# Fitting a nanobody to the helical face of an Hpt domain

An isoleucine sits in a helix near the C-terminus of our target, a purely hydrocarbon side chain just one turn from a charged lysine. The target is an Hpt domain-containing protein from Gammaproteobacteria, and the binder is a nanobody.

Target sequence: MTDRFAQLKLKYTSTFAQKKQDLKSAWENKEMTVLENGLHKLAGSSGGYGFDELSVLCYQAMKLLDGYNPDNSNQLTEVLTQIFAILEKG

Starting nanobody: QVQLVESGGGLVQAGGSLRLSCAASGSISSINISGWYRQAPGKQRELVAAITSIGLTYYADSVKGRFTISRDNAKNTVYLQMNSLKPGDTAVYYCNLLDLDSDSMPRYWGQGTQVTVSS

Predicted structure:
Amino acid sequence: MTDRFAQLKLKYTSTFAQKKQDLKSAWENKEMTVLENGLHKLAGSSGGYGFDELSVLCYQAMKLLDGYNPDNSNQLTEVLTQIFAILEKG
Amino acid sequence: QVQLVESGGGLVQAGGSLRLSCAASGSISSINISGWYRQAPGKQRELVAAITSIGLTYYADSVKGRFTISRDNAKNTVYLQMNSLKPGDTAVYYCNLLDLDSDSMPRYWGQGTQVTVSS
Repeated sequence: MTDRFAQLKLKYTSTFAQKKQDLKSAWENKEMTVLENGLHKLAGSSGGYGFDELSVLCYQAMKLLDGYNPDNSNQLTEVLTQIFAILEKG
Repeated sequence: QVQLVESGGGLVQAGGSLRLSCAASGSISSINISGWYRQAPGKQRELVAAITSIGLTYYADSVKGRFTISRDNAKNTVYLQMNSLKPGDTAVYYCNLLDLDSDSMPRYWGQGTQVTVSS
């Protein structure tokens, strides 16, 4: 890993607090299209910076959101909580 | 602390099957994500498959339909069933666990097991 890549990764993680807030706000306000778009962008970018588990969780949240039903929301909530934990702790 | 020990690697002909095991010991969190990475000579390590503590799975496109990840929580063991193996699957396979419950989110790696697929 070069010094340049390490600096890009640090800049990428510096956005995690805002990403968490945007995703959390979208979820709390039930803005499902906004939430899905945010998850998709995060899933697509995070693997390239070595955050493979974040990418996996985001894709799983998108799958759960596609079939979203209020009766089945517990799995989505748990996956989102794990995403938020990664974004908070970096 | 968590220790991961891989087993089940070896030499196999193309089209064959192998089952990798990753036994975890130590203080294993209830909220985690486990997976298998592989690294071929001259290539970067890549995620092959992952499984969350609640059983949700992920597969890289290159292995989807051929590999199956599973877990046995009673044994603290994660498995990778690899079917229809191709020479391009030749790599060192590493078990990985990310603890999502701890504030530091520690990541643990096994020492790796060699998989060699002959043509």

All structures and binding outcomes here are computed predictions, not measurements. Residues are numbered sequentially along each chain, without an antibody numbering scheme. Each step makes substitutions in the baseline, the best design so far, and is compared with it.

## The three CDR loops

Step 1 makes Thr52→Glu in the binder's CDR2, and the variant underperforms the starting design in silico. A small, neutral side chain becomes longer and negatively charged. Neither design can be placed reliably on the target, so no contact explains the result.

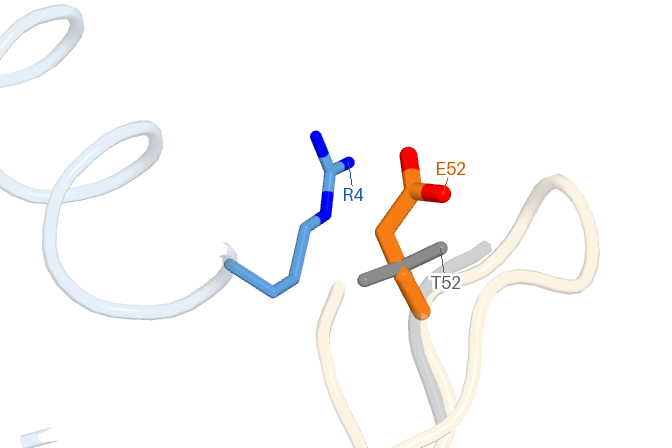
Thr52→Glu near target Arg4, with the old binder laid onto the new pose, the old side chain in gray, the new one in orange and the target in blue. Throughout, dashed lines are the polar contacts of just the one model drawn; the text follows the consensus of the predictions, so the two can differ.

Step 2 pairs Leu56→Val in CDR2 with Ser102→Ala in CDR3 and is predicted to impair binding. One substitution shortens a hydrophobic side chain and the other removes a hydroxyl. The binding mode remains uncertain, and their effects cannot be separated.

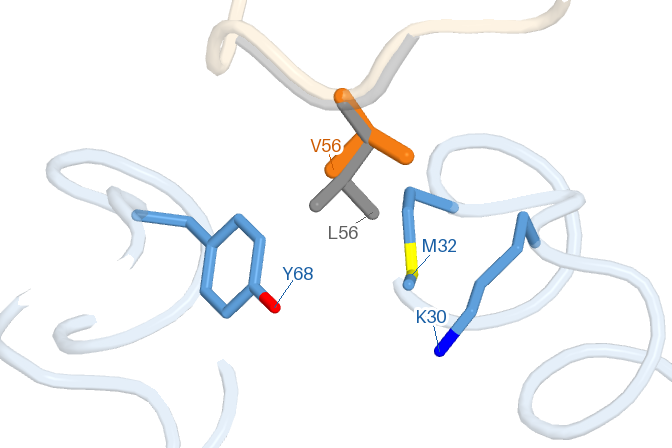
Leu56→Val with target Lys30, Met32 and Tyr68, the old binder laid onto the new pose.

In step 3, Leu98→Gly in CDR3 underperforms in silico. Glycine gives up hydrophobic surface and loosens the backbone, but without a dependable complex we cannot say whether either matters.

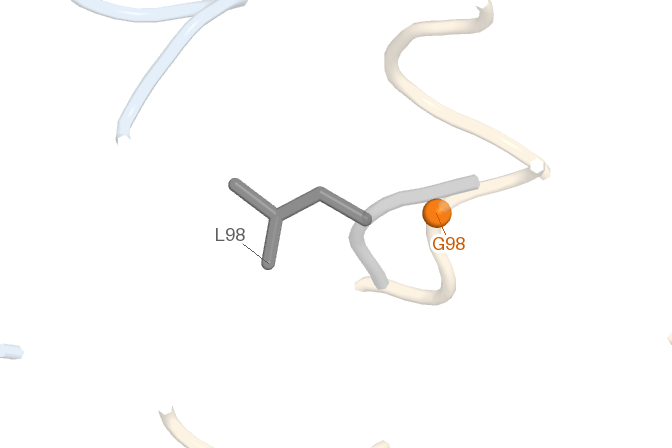
Leu98→Gly, with the old binder laid onto the new pose and no target residue close enough to draw.

Ile33→Arg in CDR1, step 4, is predicted to impair binding. A compact hydrophobic residue gives way to a long, positively charged one, again with no trustworthy contacts to compare.

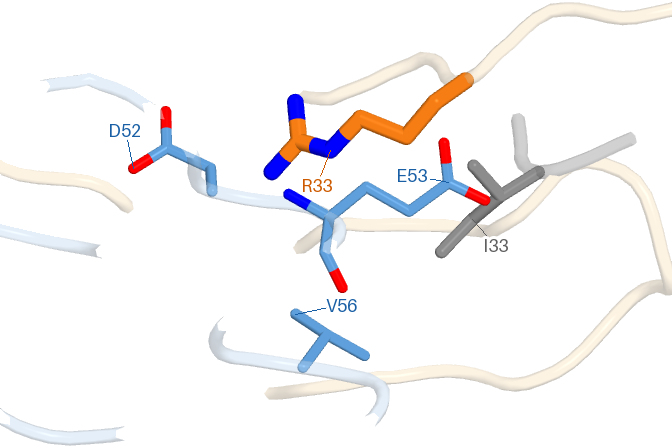
Ile33→Arg with target Asp52, Glu53 and Val56.

Step 5 combines Asp101→Leu and Arg107→Gln in CDR3, and the pair underperforms in silico. The loop loses a charge of each sign, and its placement stays unresolved. The starting design is still the baseline.

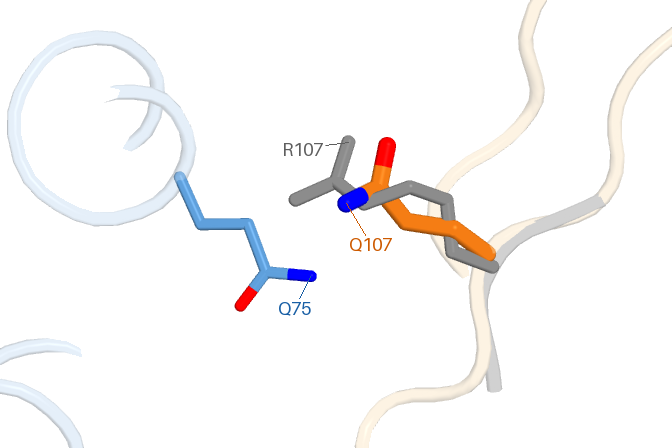
Arg107→Gln near target Gln75, with the old binder laid onto the new pose.

## CDR3 and the target's C-terminal helix

Step 6 makes Leu100→Phe in CDR3 and is predicted to improve binding greatly. Where the leucine design has no settled position, this variant adopts a well-defined one, with Phe100 against target Gln82 and Ile86. Those residues lie about one helical turn apart, and a broad, flat ring plausibly covers them better than leucine can. Phe100 enters the baseline.

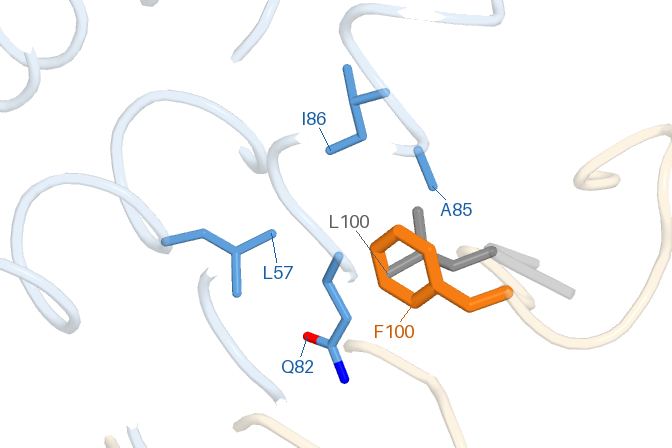
Leu100→Phe with target Leu57, Gln82, Ala85 and Ile86.

Step 7, Ser104→Gly in CDR3, underperforms the new baseline by a wide margin in silico. Ser104 makes a backbone hydrogen bond with target Lys89, whereas the glycine variant can no longer be placed with confidence. Glycine can form backbone bonds too, so a likely cost is added flexibility in the loop that presents Phe100.

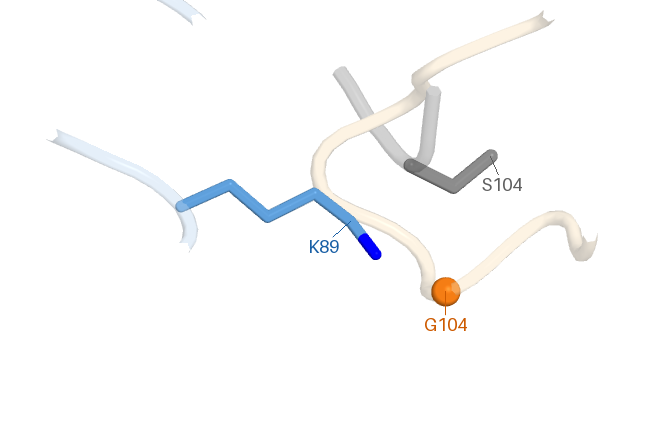
Ser104→Gly near target Lys89, with the variant laid onto the earlier design's pose.

Together, Leu98→Phe and Asp101→Gly in CDR3 are predicted to impair binding in step 8. Phe98 lies against target Glu53 and Ile86, just as Leu98 does. Asp101 has no persistent partner on the target, and Gly101 only grazes target Lys89. These similar contacts do not explain the loss or show which substitution causes it.

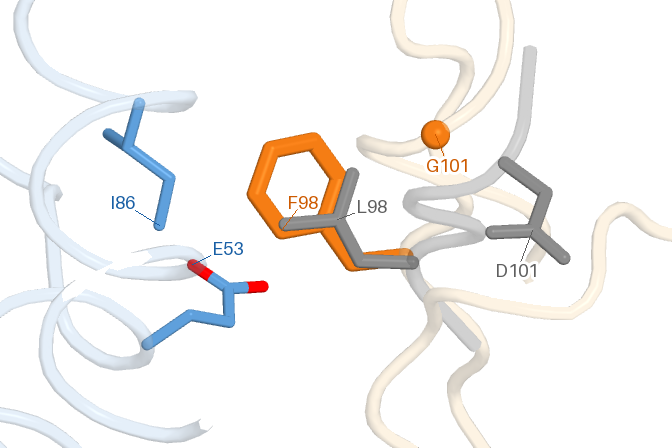
Leu98→Phe and Asp101→Gly with target Glu53 and Ile86.

Step 9 makes Ser104→Asp, which underperforms in silico. The backbone hydrogen bond with target Lys89 survives, but no salt bridge appears despite the opposite charges. Since glycine also fares worse, the position may prefer a small, neutral side chain that still restrains the backbone. Ser104 stays.

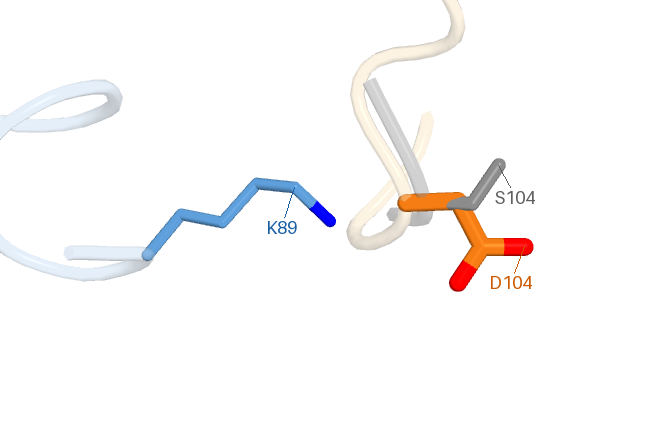
Ser104→Asp with target Lys89.

## CDR2 and the middle of the interface

In step 10, Ile54→Thr in CDR2 is predicted to impair binding severely. Ile54 rests against target Gln75, and with threonine the whole complex becomes uncertain. Both side chains branch at the beta carbon, but threonine is smaller and polar, suggesting that nonpolar bulk matters here. Even a glutamine offers methylene groups for such packing.

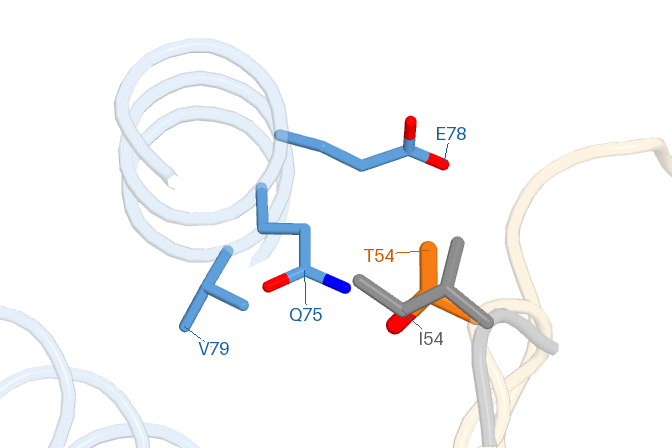
Ile54→Thr with target Gln75, Glu78 and Val79, the variant laid onto the earlier design's pose.

Step 11 joins Thr52→Leu in CDR2 with Leu98→Phe in CDR3, and the variant outperforms the baseline in silico. Binder Thr52 only brushes target Leu57, while the longer Leu52 settles against both Leu57 and Gln60. Phe98 keeps the contacts with target Glu53 and Ile86, and binder Arg107 gains packing against Glu53.

Fuller hydrophobic coverage of target Leu57 is a reasonable explanation, but neither substitution is tested alone, so the credit belongs to the pair. Both join Phe100 in the baseline.

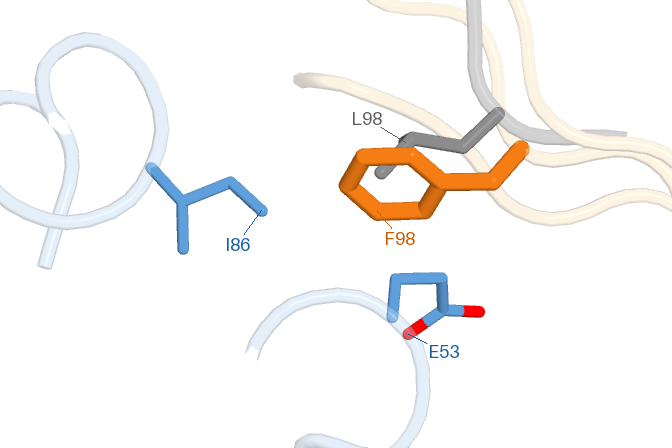
Leu98→Phe with target Glu53 and Ile86.

Step 12, Phe98→Leu with Phe100→Ser, underperforms heavily in silico. In the baseline, both rings touch target Ile86, with Phe98 also reaching target Glu53 and Phe100 reaching target Leu57 and Gln82. The variant has no reliable binding mode. Leu98 is compatible with a defined complex in step 6, so suspicion falls on the small, polar Ser100, though this step does not isolate it.

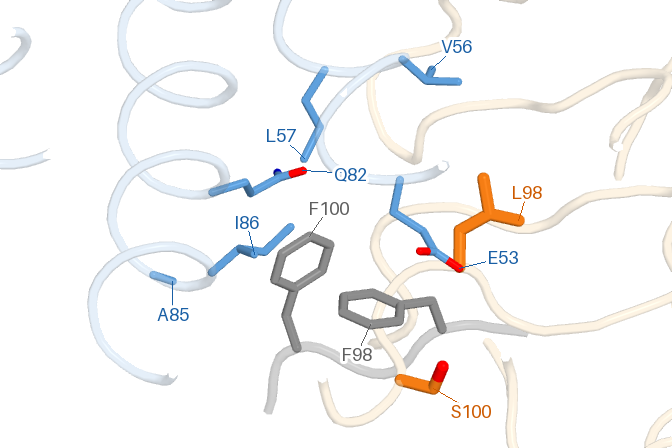
Phe100→Ser and Phe98→Leu with target Glu53, Leu57, Gln82 and Ile86, the variant laid onto the earlier design's pose.

Asp101→Gly, made alone in step 13, is predicted to impair binding. Neither residue holds a lasting contact with the target, so the effect may be indirect, perhaps through a more flexible CDR3 beside Phe100. The result suggests that this glycine also contributes to the loss in step 8. Asp101 is retained.

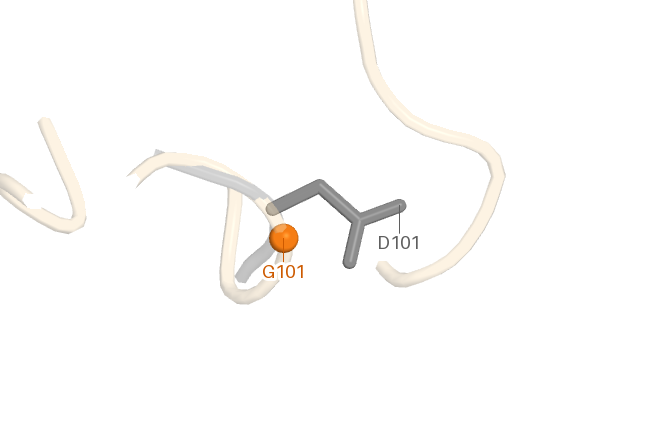
Asp101→Gly, with no target residue close enough to draw.

## Around target Leu57 and Gln60

Step 14 introduces Leu56→Pro in CDR2 and Phe100→Tyr in CDR3, and it underperforms sharply in silico. Beforehand, binder Leu56 meets target Gln60, and Phe100 sits among target Leu57, Gln82 and Ile86. Afterwards, no convincing complex emerges. Proline may distort CDR2, and tyrosine may push a hydroxyl into a largely nonpolar patch. Either or both could be responsible.

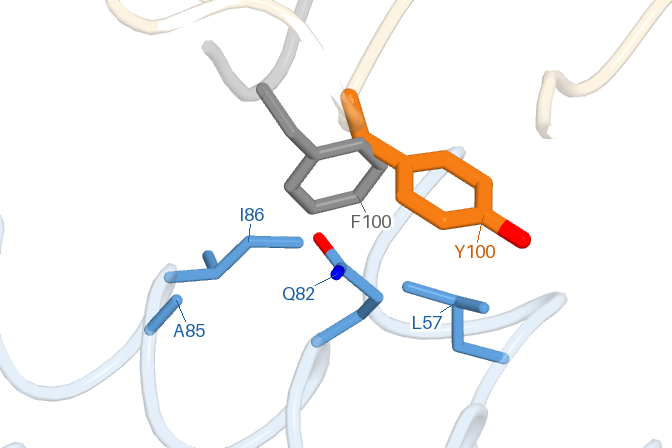
Phe100→Tyr with target Leu57, Gln82, Ala85 and Ile86.

With Ile33→Asp in CDR1 and Leu52→Tyr in CDR2, step 15 is predicted to impair binding greatly. Ile33 contacts target Glu53 and Leu57, and Leu52 contacts target Leu57 and Gln60, but the variant's placement is unresolved. Aspartate would bring a negative charge close to Glu53, while tyrosine may be too large for the space leucine fills. We cannot separate these possibilities, and the baseline stands.

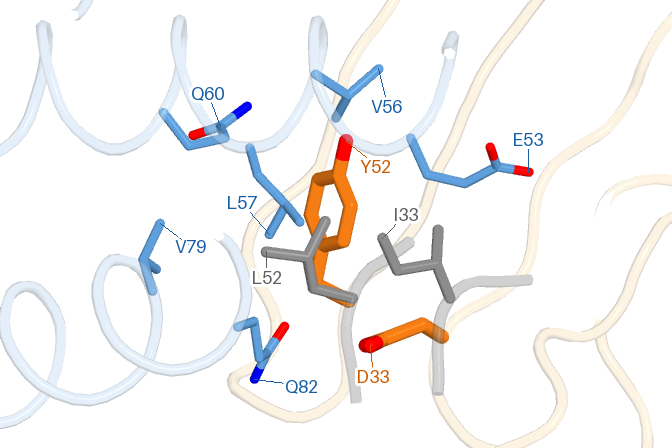
Leu52→Tyr and Ile33→Asp with target Glu53, Val56, Leu57 and Gln60, the variant laid onto the earlier design's pose.

## CDR3 beside target Glu53 and Lys89

Step 16 makes Arg107→Lys in CDR3, which underperforms by a large margin in silico. Arg107 both lies against target Glu53 and forms a salt bridge with it. Lysine keeps the positive charge, yet the complex loses its definition. We infer that arginine's longer reach or its flat guanidinium group, with several hydrogen bond donors, supplies something that charge alone does not.

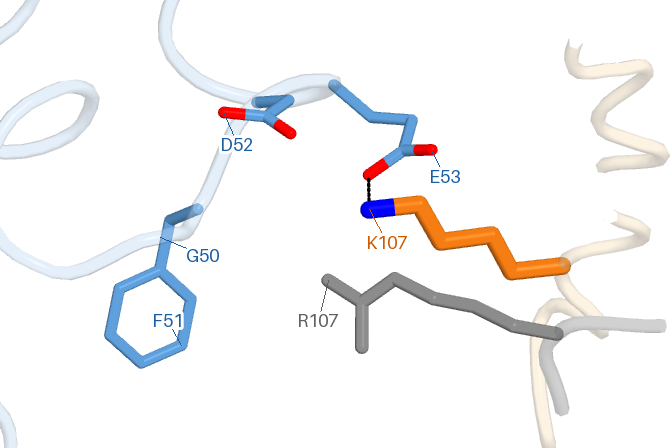
Arg107→Lys with target Gly50, Phe51, Asp52 and Glu53.

Step 17 makes Met105→Leu in CDR3 and is predicted to improve binding. Met105 touches target Ala85, Ile86 and Lys89, while Leu105 keeps only Ile86 and Lys89, so the contacts alone do not account for the gain. Leucine has fewer rotatable bonds and may fit the helix at a lower cost in flexibility. It is carried forward.

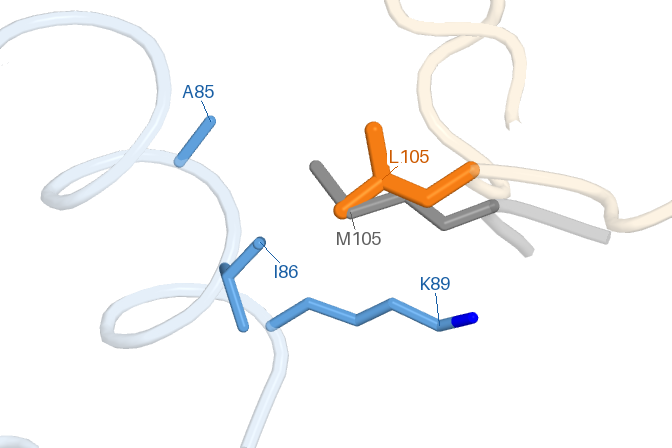
Met105→Leu with target Ala85, Ile86 and Lys89.

## The whole interface

The best design is that of step 17, carrying Thr52→Leu, Leu98→Phe, Leu100→Phe and Met105→Leu. It far outperforms the starting nanobody in silico, and its interface is predicted with confidence.

Final sequence: QVQLVESGGGLVQAGGSLRLSCAASGSISSINISGWYRQAPGKQRELVAAILSIGLTYYADSVKGRFTISRDNAKNTVYLQMNSLKPGDTAVYYCNLFDFDSDSLPRYWGQGTQVTVSS

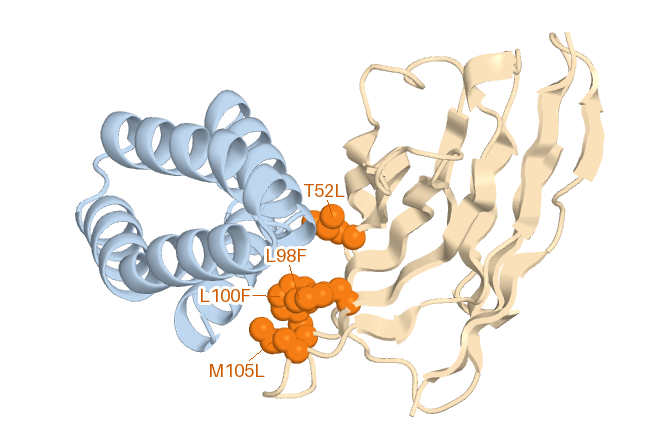
The final complex, with the target in pale blue, the binder in pale orange and the side chains that differ from the start as orange spheres.

The predictions favor a binder that covers target Leu57 and Ile86 with hydrophobic side chains. Phenylalanine at binder position 100 has the clearest support, and leucine is preferred to methionine at 105. Leu52 and Phe98 are favored as a pair, and position 54 does much better with isoleucine than with threonine against target Gln75. Binder Ile33 and Leu56 extend the packing, although their individual roles are less certain.

Around this patch, the predictions favor arginine at binder position 107 to pair with target Glu53, serine at 104 beside target Lys89, and aspartate over glycine at 101. Other modelled contacts remain untested: binder Ile31 meets target Gln82, framework Tyr37 hydrogen bonds to target Asp52, binder Thr57 makes a backbone hydrogen bond with target Gln60, and binder Tyr58 lies against target Val56 and Tyr59.

The predictions argue against glycine at binder positions 98, 101 and 104, aspartate at 104, and small polar or charged residues in place of the hydrophobic contacts. They also argue against treating similar residues as interchangeable, since even lysine is a poor stand-in for Arg107.